# Reshaping a minibinder for a Sphingomonas acetyltransferase

Our target is a GCN5-related N-acetyltransferase from Sphingomonas.

Target sequence: MINHDGFPTQAPAFAGVHHEGARMSPRTDDRTALEAAWLHLTRVELPALAAEREWPVRADHCFQRILLDHAVNGRWYDHIADRPAYRHLDAVRLAAAIALGRDVIAGRADLAALNRQSLRWRGK

Starting minibinder: QDFSDLTEEGVERLVEEIFKLAEEKGISPVEALARYQKYVLENLRDGDEKLFKKFKRLLKEKSKGDPEVLEKLAEYFDKYFEVSPETFYRYLQ

Structure prediction before any mutation:
Amino acid sequence: MINHDGFPTQAPAFAGVHHEGARMSPRTDDRTALEAAWLHLTRVELPALAAEREWPVRADHCFQRILLDHAVNGRWYDHIADRPAYRHLDAVRLAAAIALGRDVIAGRADLAALNRQSLRWRGK
Amino acid sequence: QDFSDLTEEGVERLVEEIFKLAEEKGISPVEALARYQKYVLENLRDGDEKLFKKFKRLLKEKSKGDPEVLEKLAEYFDKYFEVSPETFYRYLQ
Repeated sequence: MINHDGFPTQAPAFAGVHHEGARMSPRTDDRTALEAAWLHLTRVELPALAAEREWPVRADHCFQRILLDHAVNGRWYDHIADRPAYRHLDAVRLAAAIALGRDVIAGRADLAALNRQSLRWRGK
Repeated sequence: QDFSDLTEEGVERLVEEIFKLAEEKGISPVEALARYQKYVLENLRDGDEKLFKKFKRLLKEKSKGDPEVLEKLAEYFDKYFEVSPETFYRYLQ
């Protein structure tokens, strides 16, 4: 009889992680690049397109709100306690937020729909 | 005080309260603003963009003539509300 435990992997993200490797990761340059990409996306690229694309928002913090909300599937400030938020979101979810913003630029994601969902999470 | 009503007058009272608190406690306007951080984030920045723009404008008007205060406010908005300095200083022309 096989008891293939479909139970959780031995690694909830931080329980089975190589603590030494994670703390001393040579990926510091990767994190810096990811944060720079986030700031360029939300402060330069998206705002520059907003008027032409007739998006419902135009300010950098509005794009940050929308993209962070979708990265956490809810109101981002309920999930990220420290500030600024983008420095305190894990790399996987920050990369996903950036990828979503690039999908918006490419026309593969509908910014107005993303904005409506972001507002729905706030009861609006 | 009556900040619970999201109105233009409520935003005006909030800005007055921030600067009054700063004066009364002998703290910077930024330190006084920090005591309202959660309210501003939830009800203005992510709550009502028009009122958030008015909030920013009134803070700048109250701080004109003191470039150090303006720079500290811009830094605070960048860090805690993730509003770039460019967006902070922008206003309708």

Every structure here is computed, and every verdict on binding is a prediction from a modeled interface, not a measurement.

## Around the target's H61 and R122

We begin with two replacements in the binder, F to T at position 52 and S to Q at position 84. F52, in helix 3, rests against the target's H61. S84, in a loop, touches the target's R43 and hydrogen-bonds to its D60 through both backbone and side chain. With these replacements in place, the binder is predicted to fall far short of the starting design, which remains the current lead. No reliable bound arrangement emerges. Threonine may be too small to cover H61, or glutamine too long to fit beside D60, but we cannot separate the two.

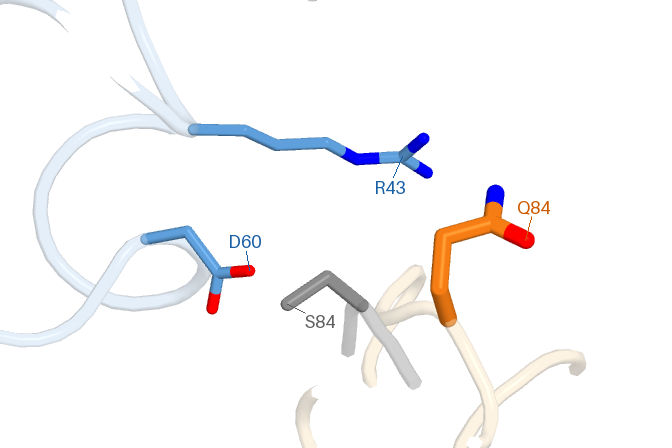
S to Q at position 84 beside the target's R43 and D60, with the old side chain gray, the new one orange and target residues blue. The close-ups each come from a single predicted structure, whose polar contacts are dashed; a bond that most other predictions lack is treated as absent in the text.

Next comes D to W at position 46, in helix 2. The aspartate lies against the target's R65, Y77 and R122, forming a salt bridge with R122. This change sharply decreases the binder's predicted affinity, and its place on the target becomes uncertain. A small acid suits a site flanked by arginines, so the likely cost is the lost charge, perhaps compounded by tryptophan's bulk.

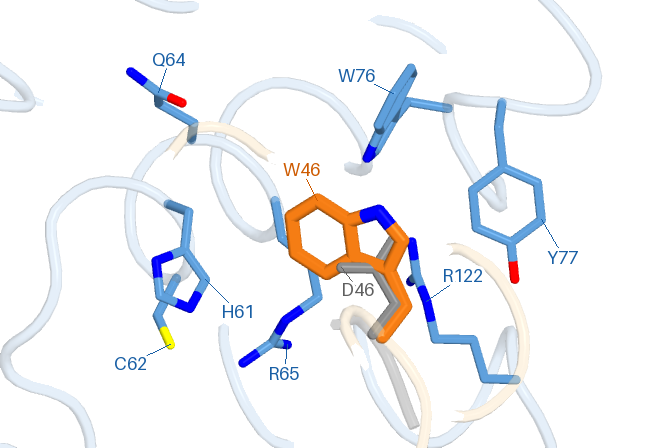
D to W at position 46, laid onto the earlier pose, among target residues including R65, Y77 and R122.

Now take D to I at position 46, removing that same salt bridge, together with K to Y at position 79, where the helix 4 lysine touches the target's R83. In the prediction, this variant seems to bind far less strongly than the current lead. It finds no convincing position. Isoleucine is much smaller than tryptophan, which points again toward charge, although the tyrosine may share the blame.

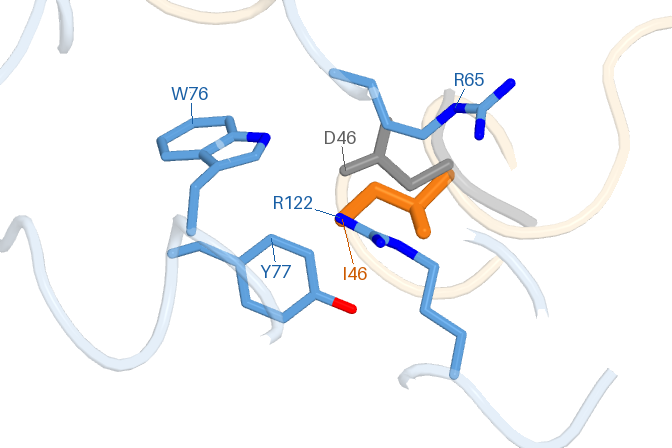
D to I at position 46, laid onto the earlier pose, with the target's R65, W76, Y77 and R122.

## The face toward W76 and Y77, and the scaffold behind it

Consider S to E at position 28, a binder loop residue with no lasting contact with the target. The thing to know about this replacement is that it strengthens the predicted interaction, so we carry it forward. The glutamate also stays clear of the target, but elsewhere the backbone of the binder's G47 gains a hydrogen bond to the target's K124. The effect is presumably indirect.

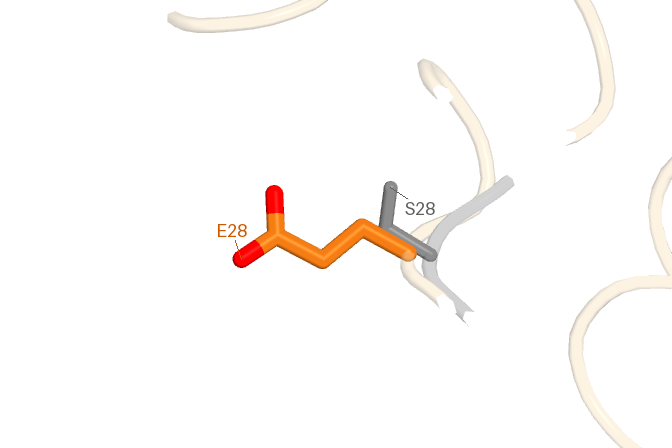
S to E at position 28, with no target residue near enough to draw.

In helix 2, we try L to Y at position 41 and E to L at position 42. L41 nestles against the target's W76 and Y77, and E42 also leans on Y77. This variant is expected to leave the binder much less able to bind than the current lead. The new L42 still meets Y77, but Y41 keeps only W76, and the binder's K79 loses the target's R83. Tyrosine may fit these rings less neatly than leucine, though neither replacement is tested alone.

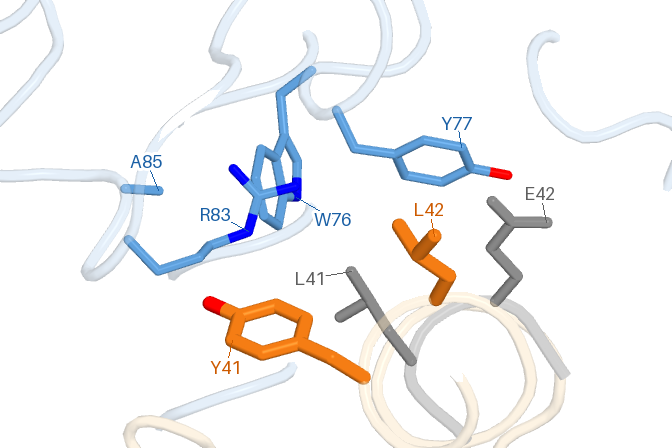
L to Y at position 41 and E to L at position 42, with the target's W76, Y77, R83 and A85.

E to L at position 42 returns, now with R to K at position 45. While E42 touches the target's Y77, R45 lies along its H61 and hydrogen-bonds to that residue's backbone and to the target's Q64. When binding is computed for this pair, it suffers badly. No trustworthy complex forms. Lysine keeps the charge but may miss arginine's reach, and the leucine could contribute too.

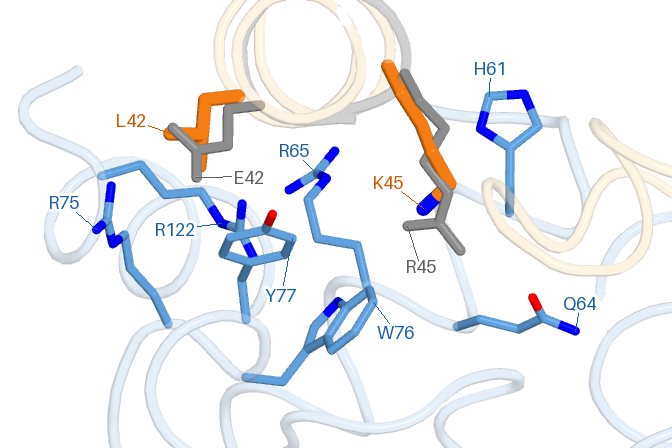
R to K at position 45 and E to L at position 42, with target residues including H61, Q64 and Y77.

Staying on helix 2, we make Q to M at position 37 and L to D at position 41. Q37 only grazes the target's R83, whereas L41 covers its W76 and Y77. With both in place, the modeled binder appears to underperform the current lead by a wide margin. Its placement is unresolved. Burying an acid against aromatic rings is costly, making aspartate the likelier culprit.

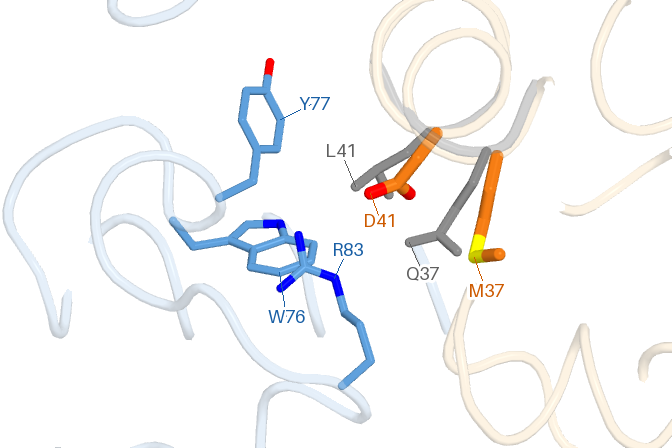
L to D at position 41 and Q to M at position 37, laid onto the earlier pose, with the target's W76, Y77 and R83.

What about A to V at position 22? This alanine, in helix 1, makes no consistent contact with the target. The change greatly decreases predicted affinity. Valine makes no such contact either, yet the binder shifts and its G47 loses the hydrogen bond to the target's K124. Perhaps the branched side chain, less comfortable in a helix, disturbs the scaffold.

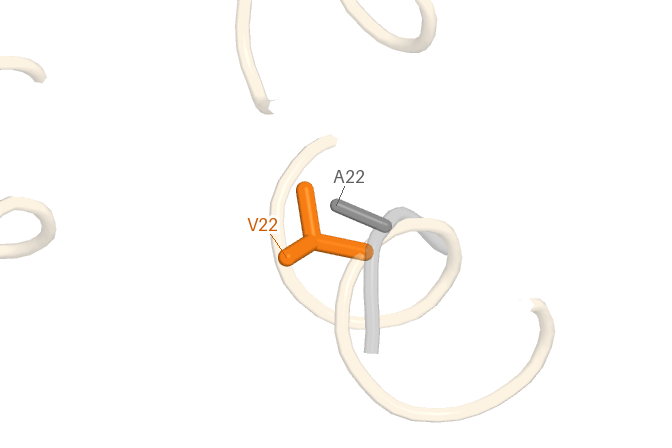
A to V at position 22, with the old binder laid onto the new pose and no target residue close enough to show.

## The target's A59 to C62 stretch and its neighbors

This round combines E to H at position 49 with R to S at position 90. E49, in helix 3, brushes the target's A59 and C62, while R90, in helix 5, has no regular partner on the target. It seems from the prediction that this variant binds more strongly than the current lead, and both replacements stay. The binder's H49 lightly touches the target's A59, H61 and C62, and S90 remains unengaged. The binder's Q93 now meets A59, although its R45 loses the bond to H61's backbone. Removing an acid near the target's D60 might help, but the credit belongs to the pair.

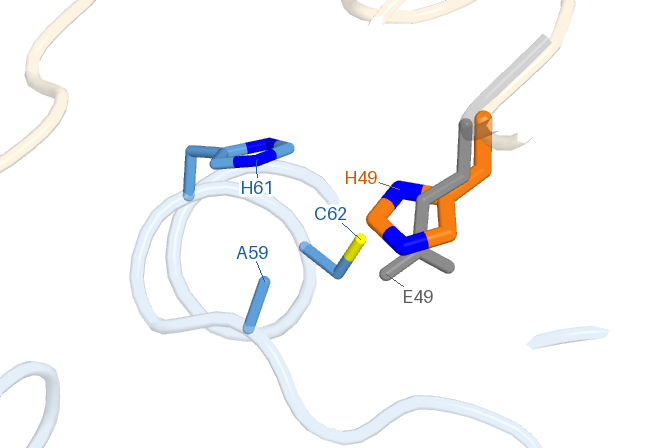
E to H at position 49, with the target's A59, H61 and C62.

From this new lead, we try D to S at position 46 and S to F at position 84. Alongside its earlier contacts, D46 now hydrogen-bonds to the target's W76, and S84 still holds the target's D60 and touches its R43. The thing to know here is that the computed interaction weakens drastically. There is no dependable complex to inspect. Serine cannot form a salt bridge and phenylalanine has no hydroxyl, so either polar anchor could be failing.

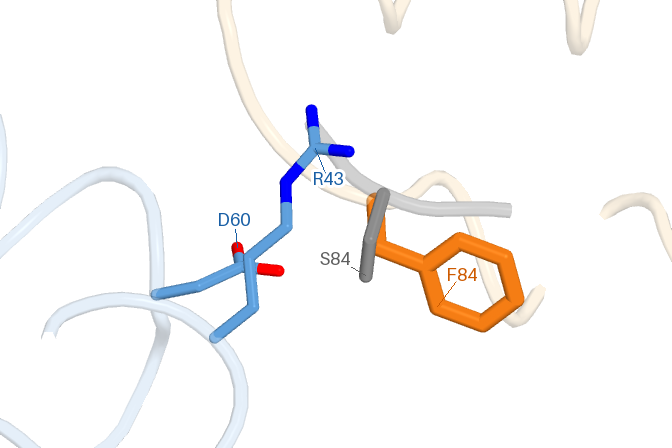
S to F at position 84, laid onto the earlier pose, with the target's R43 and D60.

Next are L to F at position 41 and E to Q at position 82. L41 sits on the target's W76 and Y77. E82, in a loop, touches the target's P84 and A85 and hydrogen-bonds to the A85 backbone. This variant is predicted to leave the binder far less able to bind. It settles into no clear orientation. The ring may crowd its aromatic neighbors, or the neutral amide may accept that hydrogen bond less well.

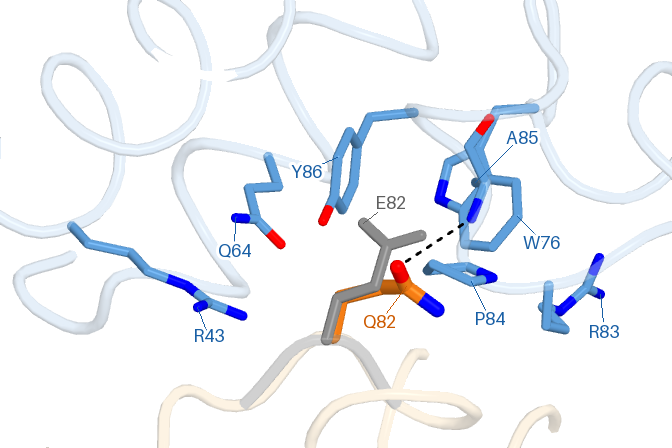
E to Q at position 82, with target residues including Q64, P84, A85 and Y86.

Now we pair E to M at position 42 with V to D at position 83. E42 contacts the target's Y77, and the binder's loop residue V83 contacts the target's H61. Binding is modeled for this pair, which hurts it severely. With no credible placement, we can only suspect that an acid is poorly tolerated where valine provided a nonpolar surface, or that the glutamate is missed.

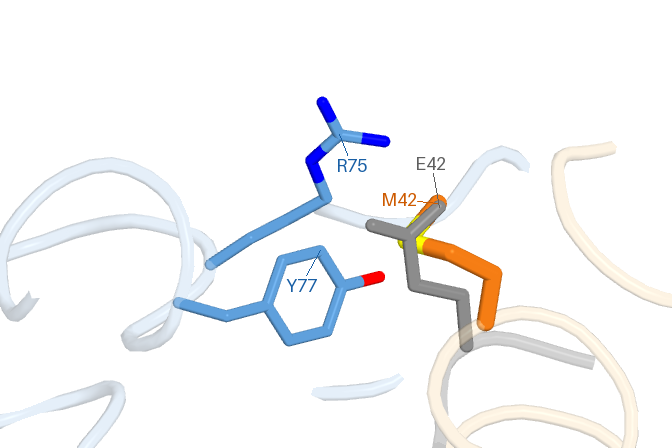
E to M at position 42, laid onto the earlier pose, with the target's R75 and Y77.

Then come L to E at position 41 and D to G at position 46, changing the leucine on the target's aromatic pair and the aspartate bridging to its R122. With these in place, the binder is expected to trail the current lead badly. Its position on the target is again undefined. Both replacements plausibly remove useful contacts, and glycine may also loosen helix 2.

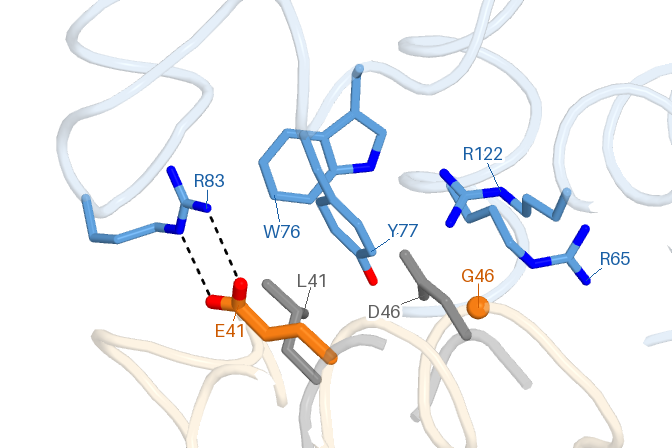
D to G at position 46 and L to E at position 41, with target residues including W76, Y77 and R122.

We turn to E to R at position 17 and K to I at position 56. E17, in helix 1, has no stable target contact, and K56, in helix 3, just reaches the target's H61. Together, these changes greatly increase predicted affinity, and both join the current lead. Neither new side chain holds onto the target. Instead, the binder's R45 and E82 gain hydrogen bonds to the target's Q64, and E82 trades packing against the target's A85 for its Y86. The binder's Q93 lets go of A59. The pair may settle the helices more favorably, though we cannot say which replacement matters.

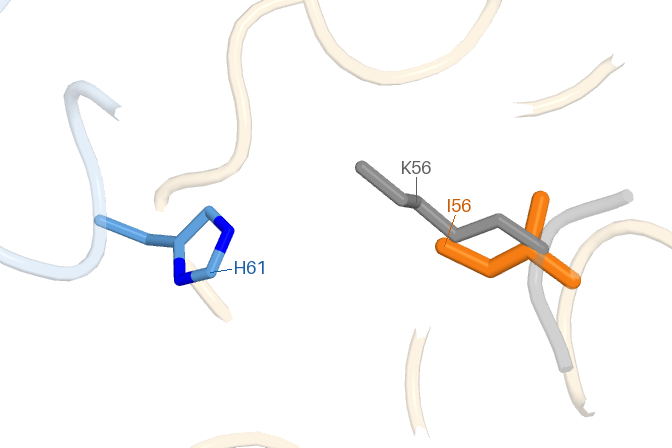
K to I at position 56, with the target's H61.

## Across the target's K124, Y77 and H61

Take G to D at position 47, in the loop after helix 2, where glycine now only skims the target's K124. This variant seems, by prediction, to bind much less strongly than the current lead. Yet the aspartate forms a salt bridge with the target's R122 and hydrogen-bonds to its Y77 and, through the backbone, to K124. Elsewhere, the binder's L41 loses Y77, its K79 loses the target's P84, and its E82 loses the bond to the target's Q64. The local gains may come at the expense of the wider fit.

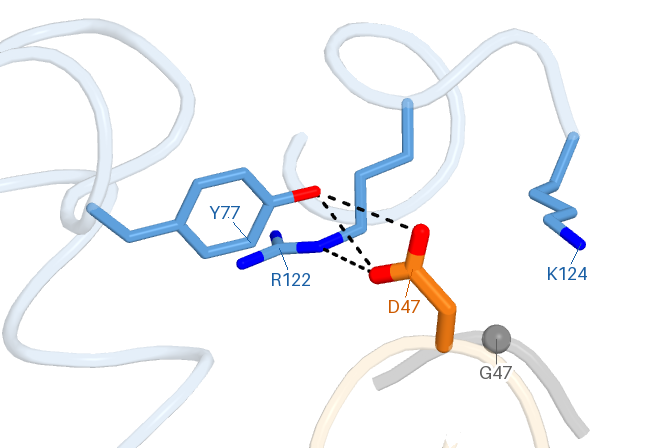
G to D at position 47, with the target's Y77, R122 and K124.

Here we make E to N at position 42 and F to H at position 52, whose original side chains touch the target's Y77 and H61, respectively. The thing to know about this pair is that it greatly weakens the modeled interaction. Both new residues keep those partners, and N42 adds a hydrogen bond to Y77. But the binder moves, its R45 leaving the target's H61 and Q64, and its D46 leaving the target's R65. The original side chains may help hold the alignment.

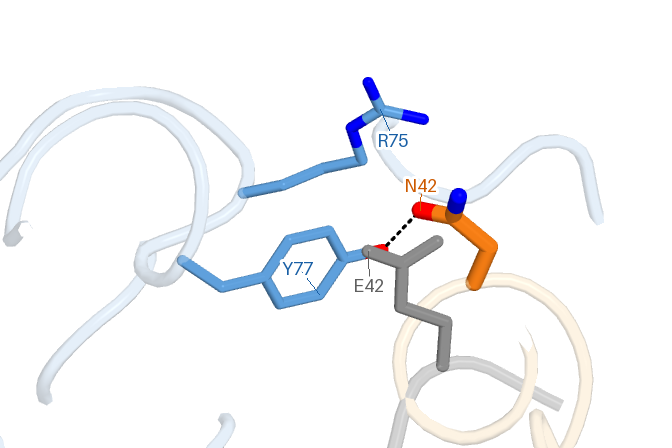
E to N at position 42, with the target's R75 and Y77.

Now R to K at position 45 appears on its own. The arginine lies against the target's H61 and hydrogen-bonds to its Q64. This variant is expected to leave the binder much less able to bind. Lysine keeps H61 but misses Q64. The binder's L41 and D46 lose their hold on the target's W76, and its K79 leaves the target's P84, although E82 regains packing against A85. Evidently charge is not enough, and arginine's longer, forked side chain probably matters.

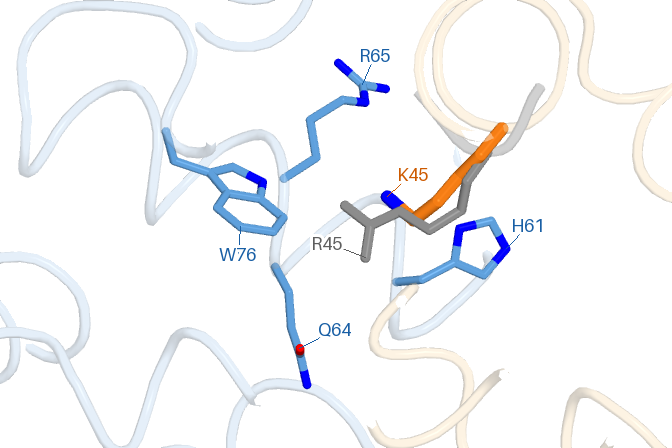
R to K at position 45, with the target's H61, Q64, R65 and W76.

We also try D to L at position 46, where aspartate engages the target's R65, W76, Y77 and R122. Binding is computed for this replacement, which hurts it greatly. Leucine lies against W76 and Y77 and its backbone bonds to R122, while the binder's R45 regains the target's H61 backbone. The salt bridge, the R65 contact and the W76 hydrogen bond are gone, suggesting that nonpolar packing cannot stand in for the acid.

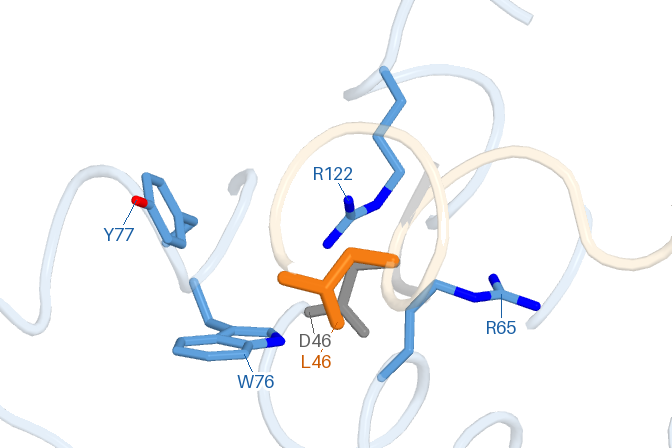
D to L at position 46, with the old binder laid onto the new pose, beside the target's R65, W76, Y77 and R122.

Consider F to Y at position 3 with F to N at position 52. F3, in a loop, has no persistent target contact, and F52 rests on the target's H61. With both in place, the binder is predicted to underperform the current lead substantially. Y3 stays unengaged, N52 still touches H61, and E82 picks up packing against the target's A85. However, the binder's R45 loses H61 and Q64, and its D46 loses the bond to W76. The ring at position 52 may brace these neighbors, though it is never replaced alone.

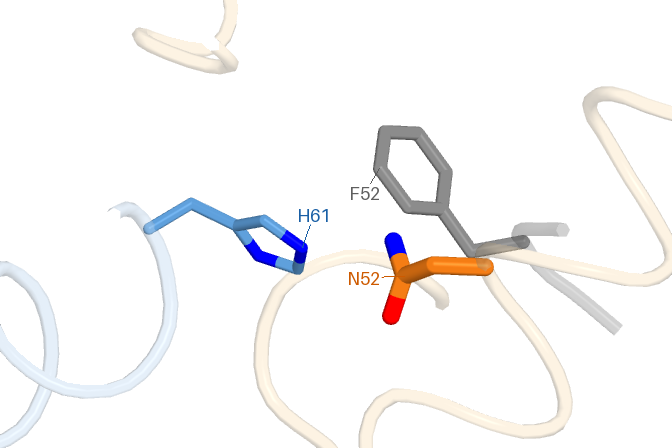
F to N at position 52, with the target's H61.

## The interface as a whole

The best design carries S to E at position 28, E to H at position 49, R to S at position 90, E to R at position 17 and K to I at position 56. It is predicted to bind far better than the starting design, with a confidently modeled interface.

Final sequence: QDFSDLTEEGVERLVERIFKLAEEKGIEPVEALARYQKYVLENLRDGDHKLFKKFIRLLKEKSKGDPEVLEKLAEYFDKYFEVSPETFYSYLQ

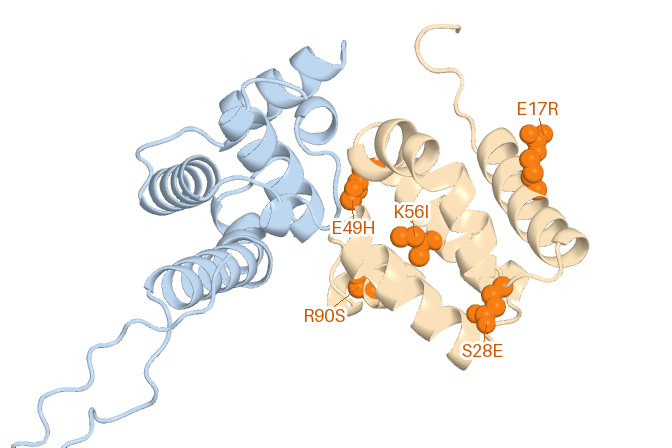
The whole final complex, with the target pale blue, the binder pale orange and side chains that differ from the start as orange spheres.

So what does this target want? On the binder's helix 2, the predictions favor aspartate at 46 between the target's R65 and R122, and arginine at 45 to reach its H61 and Q64. Single replacements support both, along with keeping glycine at 47. Paired replacements suggest, less firmly, leucine at 41 on the target's W76 and Y77, glutamate at 42 on Y77, and nonpolar phenylalanine at 52 and valine at 83 around H61. They also suggest glutamate at 82 for the target's Q64 and A85 backbone, and a small serine at 84 for its D60.

Other modeled contacts go untested. The binder's D78 pairs with the target's R43, its K79 and Y80 lean on the target's R83, and its T87 and Y91 hydrogen-bond to the target's D60 and H61, respectively.

The predictions disfavor removing the acid at 46, substituting lysine at 45, putting acids at nonpolar contacts, and placing valine at 22 in the scaffold. They favor keeping the central contacts intact and seeking gains at the rim and away from the interface.